# Editing a minibinder against an Algoriphagus toxin

The target is a toxin from Algoriphagus, or possibly one domain of it: MASYRLSVKAEEDLTEIYTYGILQFGYSQAGRYTAGLEETLLNLAQFLYLGKESNFLYRGLREFIYKSHLIFYLIEEEGILIVRILHQSRDYKNFI

The starting design is an 87-residue helical minibinder: DDDDDIEDEFDSLSPRLRRAIRSLQALLAEARRNGNPDLPAEVADRFKKLFRFGERDGFRYLWLALRMLARRERRRRRDDDDDDDDF

Backbone model:
């Protein structure tokens, strides 16, 4: 079964996403946002090339937009590695 | 009902995983009440435990934890929750 795994930094990114969402919008909206985020990660693991190439940032890197965030991932032999999940307002070259 | 599904799912978890979820929930509830700016560090530690104990199911257990908190808050607030979708 195709699957995803989170890098250490991506785990930290996710923590910031749901904690910000809880503080700003409450548990229900944060829950719906993170559930949709996981669904997107599962889709990327199944359809590996959905994200566009970002080789200029790192060789093999792909990015995909989910709502207000960009998902950066690498394709692995048995799925994908989620490298970062960053808010669209950020300057990505400083965080990758 | 949704409430019955949530309780069944939580009750089916190992004692270790249930404790991890409750610990995370307590930190999130405290931070929401107090607006604690240091929340991410302590929450990150509890979150890592949830993913370590749940492995591939870490998001499922986070989603469960948030649904339980949302239900608790709904029962407390009933008529005030008209949230904006702009995350």
């Amino acid at each position: 079964m195709a699957s995803y795994r989170l890098s250490v930094k991506a785990e930290e990114d996710l923590t910031e996403i749901y904690t910000y969402g809880i503080l700003q919008f409450g548990y229900s909206q944060a829950g719906r946002y993170t559930a949709g985020l996981e669904e997107t990660l599962l889709n990327l693991a199944q359809f590996l090339y959905l994200g566009k190439e970002s080789n200029f940032l790192y060789r093999g890197l792909r990015e995909f937009i989910y709502k207000s965030h960009l998902i950066f991932y690498l394709i692995e032999e048995e799925g994908i590695l989620i490298v970062r999940i960053l808010h669209q307002s950020r300057d990505y070259k400083n965080f990758i | 009902d949704d409430d019955d599904d949530i309780e069944d799912e939580f009750d089916s978890l190992s004692p270790r995983l249930r404790r991890a979820i409750r610990s995370l929930q307590a930190l999130l509830a405290e931070a929401r009440r107090n607006g604690n700016p240091d929340l991410p560090a302590e929450v990150a530690d509890r979150f890592k435990k949830l993913f370590r104990f749940g492995e591939r199911d870490g998001f499922r257990y986070l989603w469960l934890a948030l649904r339980m908190l949302a239900r608790r808050e709904r029962r407390r607030r009933r008529d005030d929750d008209d949230d904006d979708d702009d995350f």

The site on the toxin is mostly helical. It includes Glu11, Leu14, Thr15, Tyr18, Thr19 and Ile22, then Tyr27, Ala30, Gly31, Thr34, Glu38 and Leu41, with Tyr4 and Leu6 on a strand.

All structures and binding outcomes here are computed, not measured. Each mutant is made from, and compared with, the template, meaning the best design so far. Edited positions always belong to the binder.

## Phe59Glu

What does glutamate do at this helix 4 position? Predicted binding is weaker. Phe59 lies against target Tyr4, Leu14, Glu38 and Leu41, whereas the mutant cannot be placed reliably. A carboxylate is probably unwelcome among leucines and beside another acid.

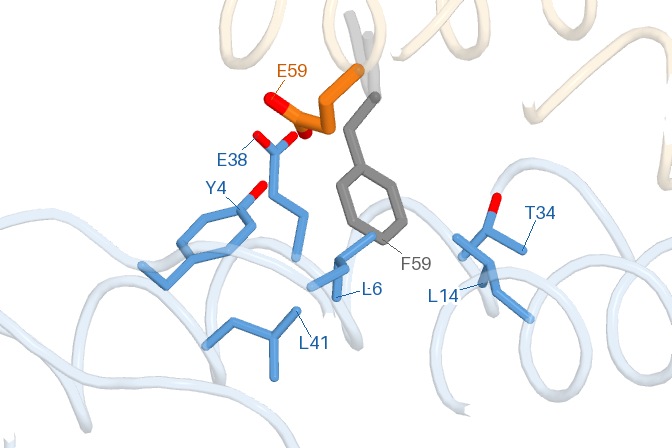
Phe59Glu laid onto the template's pose, with the old side chain gray, the new one orange, and target residues including Tyr4, Leu14, Glu38 and Leu41 blue. Throughout, dashed lines are the polar contacts of just the one model drawn; a bond that most other predictions lack is treated as absent in the text.

## Glu55Pro/Asp84Arg/Phe87Met

How does a proline in helix 4 fare alongside two tail edits? Predicted binding is much stronger, and this becomes the template. Positions 55 and 84 make no lasting contact before or after, and Met87 gives up phenylalanine's packing on target Gly21, Phe25, Ala30 and Tyr33. Elsewhere, binder Phe59 reaches target Leu6, and binder Trp63 hydrogen-bonds to the backbone of target Gly31. The helix may sit better, but no single edit can be credited.

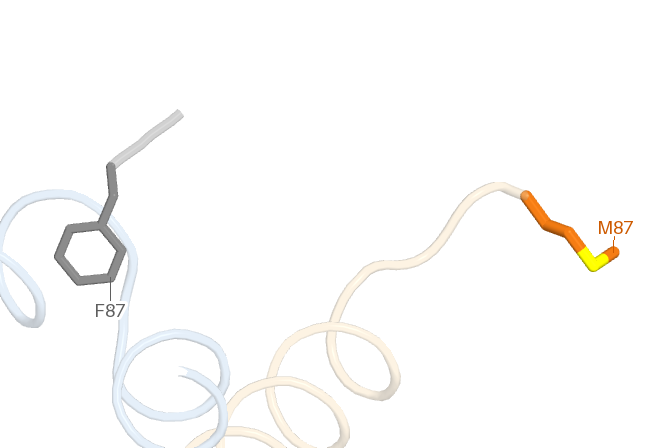
Phe87Met, with the old binder laid onto the new pose and no target residue near enough to draw.

## Arg32Lys

What follows from exchanging one positive residue for another in helix 2? The mutant is predicted to bind far more weakly. Lysine still touches target Tyr27 but loses arginine's hydrogen bond to the backbone of target Ile22. The reach and geometry of the guanidinium group seem to matter beyond its charge.

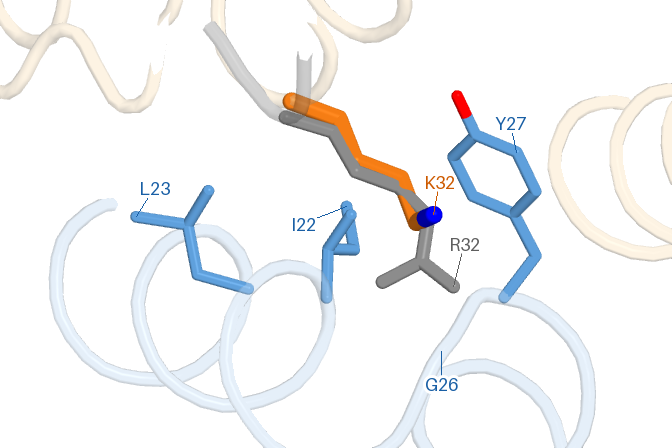
Arg32Lys beside target Ile22, Leu23, Gly26 and Tyr27.

## Leu39Ala/Arg56Tyr/Leu69Ile

What if a loop leucine shrinks while two helix 4 residues change? Predicted binding is greatly reduced, with no trustworthy pose. In the template, Leu39 covers target Thr15 and Thr19, Arg56 grazes target Met1, Tyr4 and Glu38, and Leu69 meets target Tyr27. Lost packing is plausible, though the edits' effects cannot be separated.

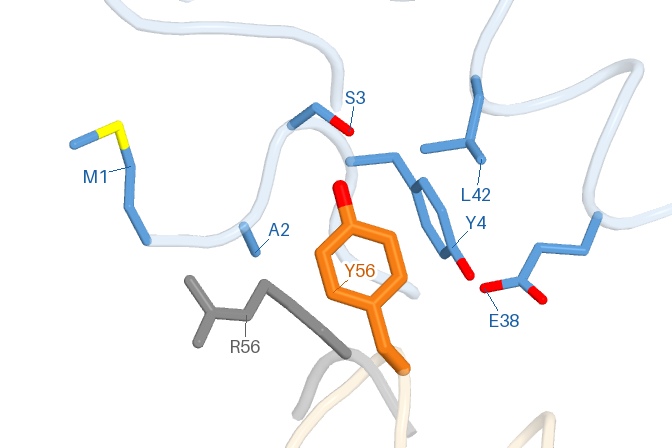
Arg56Tyr laid onto the template's pose, near target Met1, Tyr4 and Glu38.

## Glu73Leu

How does leucine compare with an acid in helix 4? It makes predicted binding much weaker. Glu73 rests against target Tyr27, and the mutant has no dependable placement. Although leucine might seem a natural partner for a ring, glutamate may better suit a partly exposed spot among the binder's arginines.

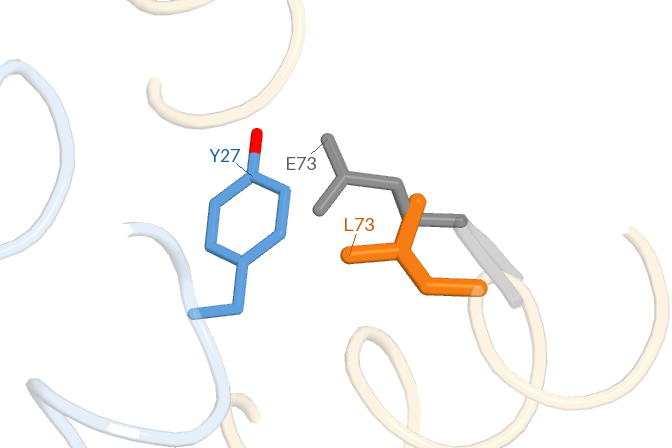
Glu73Leu next to target Tyr27.

## Leu28Thr/Leu69Lys/Ala70Glu

What happens when these nonpolar residues in helices 2 and 4 turn polar? Predicted binding is sharply reduced, and the pose is uncertain. Originally, Leu28 touches target Ile22, Leu69 target Tyr27, and Ala70 target Tyr27 and Ser28. Burying polar or charged groups on this patch is probably costly.

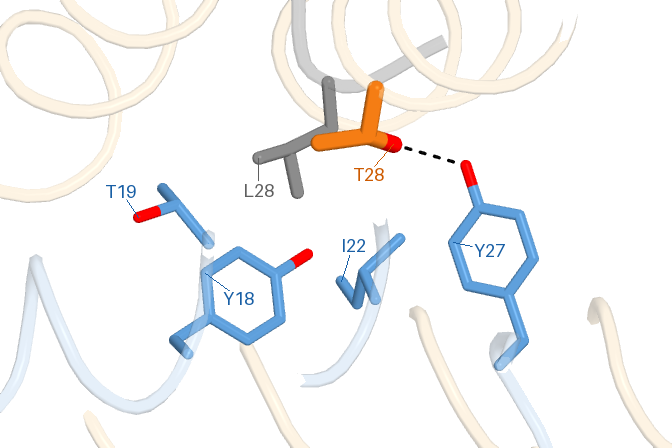
Leu28Thr with target Tyr18, Thr19, Ile22 and Tyr27.

## Leu39Gln/Phe51Glu/Leu62Phe

Where do two polar substitutions and a new ring lead? To far weaker predicted binding. Gln39 lets go of target Thr15 and Thr19. In helix 3, Glu51 replaces packing on target Leu6 and Leu14 with a negative charge near target Glu11, a likely repulsion. Phe62 keeps target Tyr18 but not Thr34. Binder Phe47 also loses target Thr15 and Tyr18, although binder Phe59 picks up that tyrosine.

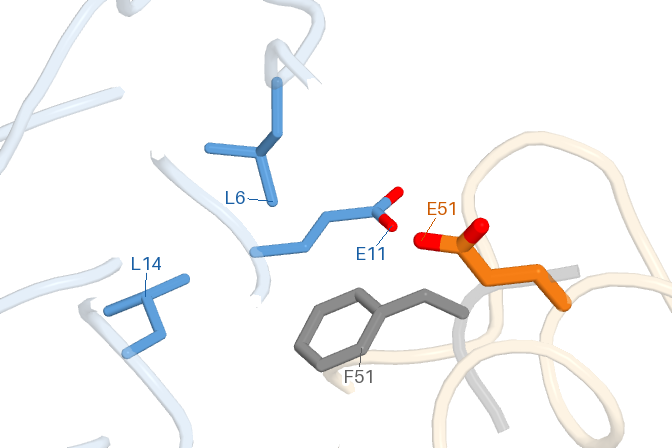
Phe51Glu near target Leu6, Glu11 and Leu14.

## Arg56Tyr

What does this tyrosine do by itself? The design is predicted to bind much more weakly. Tyr56 trades arginine's glancing contacts for packing on target Ser3. Binder Phe59 loses target Leu6, Thr34 and Leu37 while gaining Tyr18, and binder Trp63 gains target Arg32. The new ring may nudge helix 4 out of a better fit.

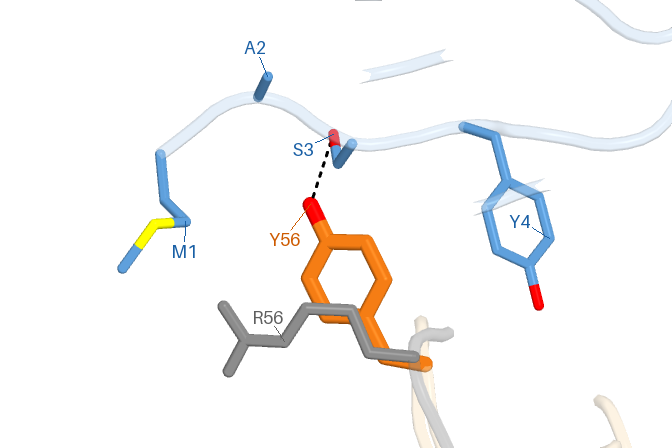
Arg56Tyr beside target Met1, Ala2, Ser3 and Tyr4.

## Asp4Glu/Phe51Trp/Trp63Arg

What comes of adding one tryptophan, removing another and lengthening an acid? Predicted binding is improved, and all three edits join the template. Trp51 keeps target Leu14, exchanges Leu6 for Glu11, and hydrogen-bonds to target Thr15, which phenylalanine's ring cannot do. Arg63, in helix 4, gives up the backbone bond to target Gly31 for a salt bridge with target Glu38. Binder Pro55 now meets target Tyr4 and Leu6, as binder Phe59 leaves the latter. Position 4, in helix 1, has no steady partner, so the new polar pairings are the likelier cause, though neither is tested alone.

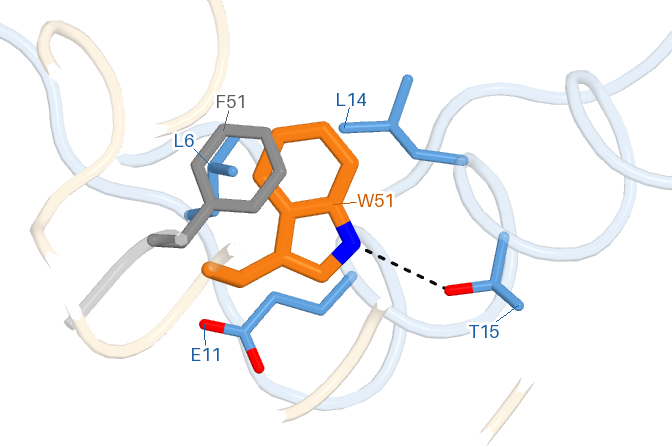
Phe51Trp among target Leu6, Glu11, Leu14 and Thr15.

## Arg32Lys/Phe47Leu/Asp82Asn

How does the template respond to these chemically similar replacements? Its predicted binding is much reduced. Lys32 again lacks the backbone bond to target Ile22. In helix 3, Leu47 holds target Thr15 but loses the ring's contact with target Tyr18. Tail position 82 stays unengaged. Given its earlier result alone, the lysine could explain much of the drop.

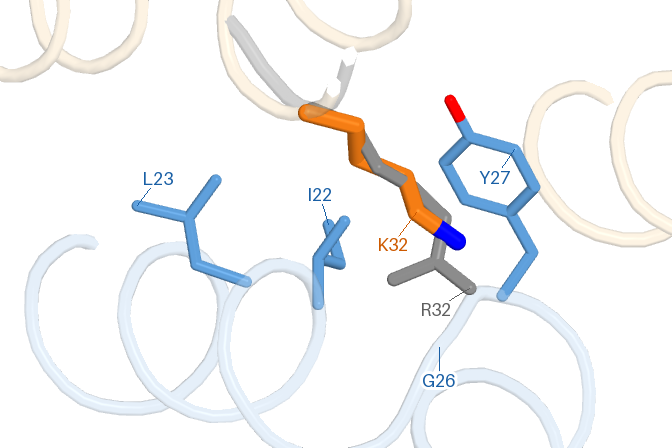
Arg32Lys with target Ile22, Leu23, Gly26 and Tyr27.

## Arg56His

What about histidine at position 56? Predicted binding is essentially unchanged, and the template keeps arginine. Here Arg56 leans on target Leu42, while histidine only brushes target Tyr4 and Glu38. That leucine contact appears dispensable, and this smaller ring may avoid the disturbance that tyrosine causes in the earlier template.

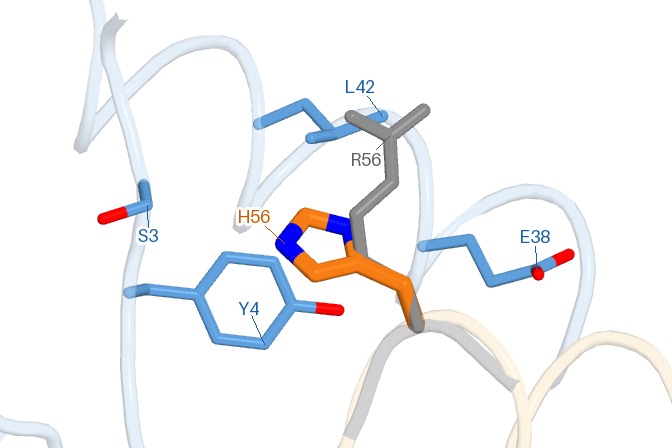
Arg56His near target Ser3, Tyr4, Glu38 and Leu42.

## Arg32Ile/Phe59Met/Leu66Ile

How do these hydrophobic replacements in helices 2 and 4 perform? The mutant is predicted to bind more weakly. Ile32 touches target Ile22, Leu23 and Tyr27 but cannot supply the hydrogen bond. Met59 retains target Leu14 and Glu38 while losing Tyr4, Leu37 and Leu41. Ile66 swaps target Ala30 and Gly31 for Tyr18. The added packing, including binder Leu39 and Phe47 on target Thr19, apparently falls short of covering the losses.

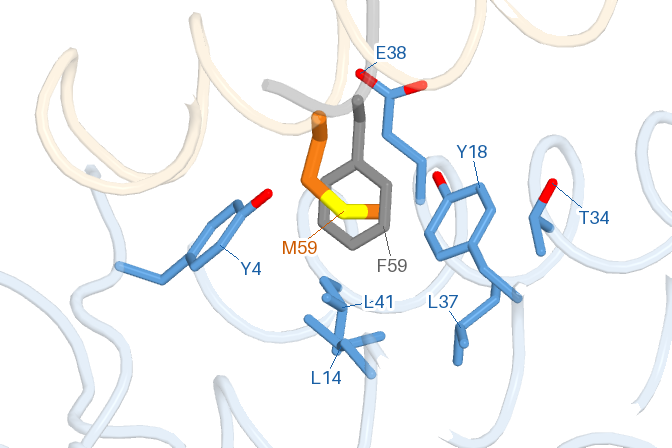
Phe59Met among target residues including Tyr4, Leu14, Leu37, Glu38 and Leu41.

## Arg32Tyr/Ala44Phe/Leu69Phe

What is the effect of three new aromatic rings? Predicted binding is far weaker, and no convincing complex emerges. The edits remove Arg32, which bonds to target Ile22, and Leu69, which adjoins target Tyr27. They also enlarge Ala44 in helix 3, which only skims target Thr15. Crowding is possible, but the uncertain pose cannot confirm it.

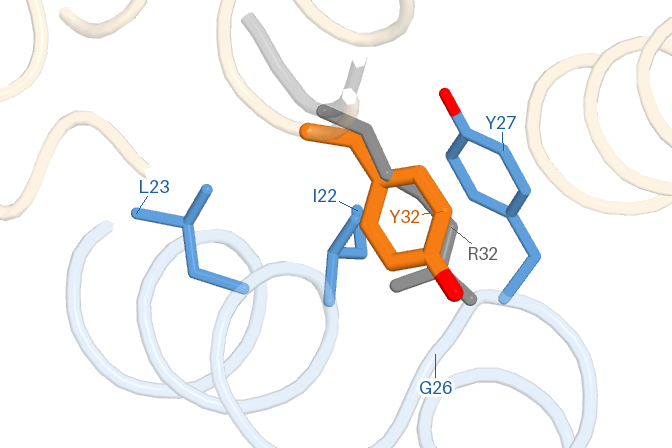
Arg32Tyr beside target Ile22, Leu23, Gly26 and Tyr27.

## Leu69Val

Does one carbon fewer matter here? Yes, predicted binding is greatly reduced. Leu69 sits against target Tyr27, whereas the valine mutant finds no reliable pose. Shorter and branched near the backbone, valine may miss the ring, and it is also less suited to a helix.

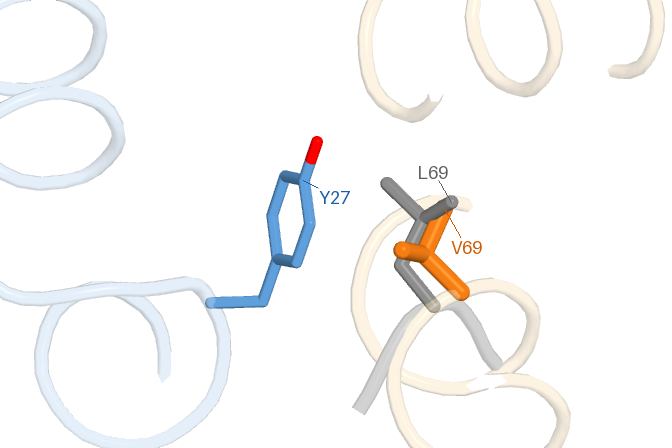
Leu69Val next to target Tyr27.

## Lys48Ala

What does trimming this helix 3 lysine do? The mutant is predicted to bind more tightly and becomes the template. Neither residue touches the target consistently. Binder Phe47 gains target Thr19 and binder Arg63 loses target Ala35, small shifts that do not clearly explain the result. Alanine's preference for helices may help indirectly.

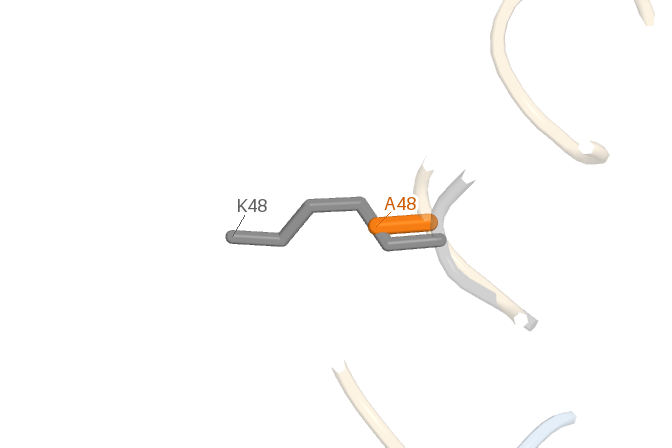
Lys48Ala, with no target residue close enough to show.

## Ala29Glu/Asp38Glu/Phe47Leu

How does leucine at 47 fare with two new glutamates? Predicted binding is weaker. Leu47 keeps target Tyr18 and Thr19 but loses Thr15. Position 29 in helix 2 still just grazes target Tyr27, and loop position 38 remains free. Binder Arg32 loses its bond to target Ile22, and binder Leu66 leaves target Tyr18. New packing elsewhere on target Leu23 and Thr19 seems not to compensate.

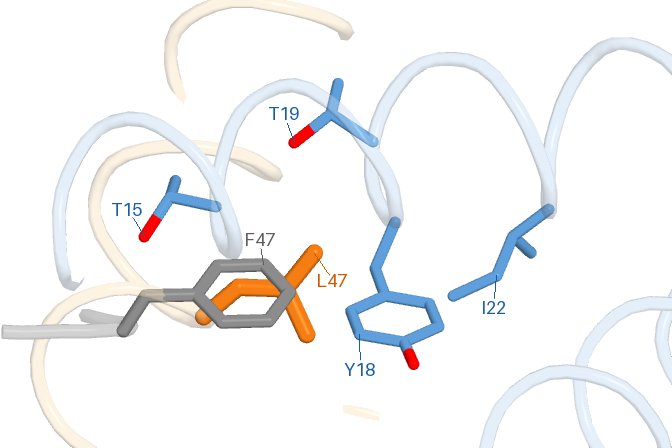
Phe47Leu with target Thr15, Tyr18, Thr19 and Ile22.

## Leu66Phe/Glu73Arg/Asp81Glu

What results from a ring and a charge reversal in helix 4, plus a tail edit? Much weaker predicted binding, with the pose left in doubt. Leu66 fits against target Tyr18, Ile22 and Ala30, where phenylalanine may be too bulky. Glu73, beside target Tyr27, becomes another arginine in an already positive stretch. Asp81 has no regular contact and is a less likely cause.

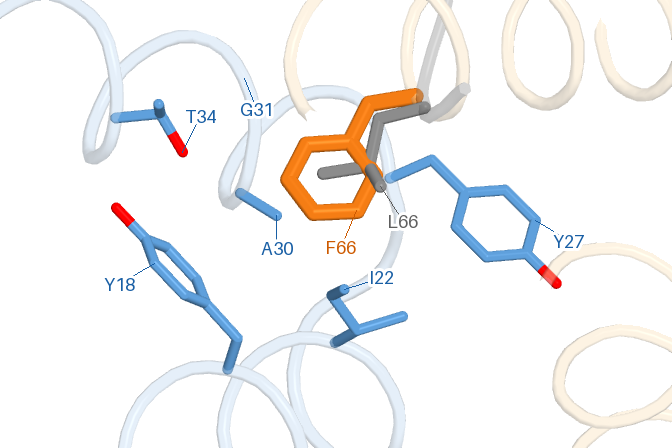
Leu66Phe among target residues including Tyr18, Ile22, Tyr27 and Ala30.

## The resulting design

The best design overall carries Asp4Glu/Lys48Ala/Phe51Trp/Glu55Pro/Trp63Arg/Asp84Arg/Phe87Met. Its interface is modelled with confidence, and it is predicted to bind far more tightly than the start.

Its sequence is: DDDEDIEDEFDSLSPRLRRAIRSLQALLAEARRNGNPDLPAEVADRFAKLWRFGPRDGFRYLRLALRMLARRERRRRRDDDDDRDDM

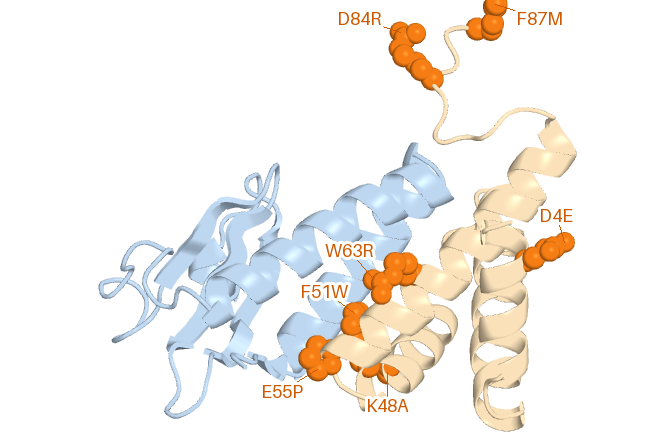
The whole final complex, with the target pale blue, the binder pale orange, and side chains that differ from the start as orange spheres.

## What this target wants from a binder

The predictions favor a broad nonpolar surface over target Leu14, Tyr18 and Ile22, supplied by binder rings at 47, 51 and 59 and leucines at 28, 62 and 66. Binder Pro55 covers the target's strand, while binder Leu69 and Glu73 flank target Tyr27.

They also favor well-placed polar partners: binder Arg32 for the backbone of target Ile22, Trp51 for target Thr15, and Arg63 for target Glu38. Of these, only Arg32 is supported by a single edit. Away from direct contact, alanine is preferred to lysine at 48.

On the same computed evidence, avoid an acid at binder position 59 and probably 51, lysine at 32, tyrosine at 56, valine at 69 and leucine at 73. Around target Ile22 and Tyr27, even a conservative edit can greatly reduce predicted binding.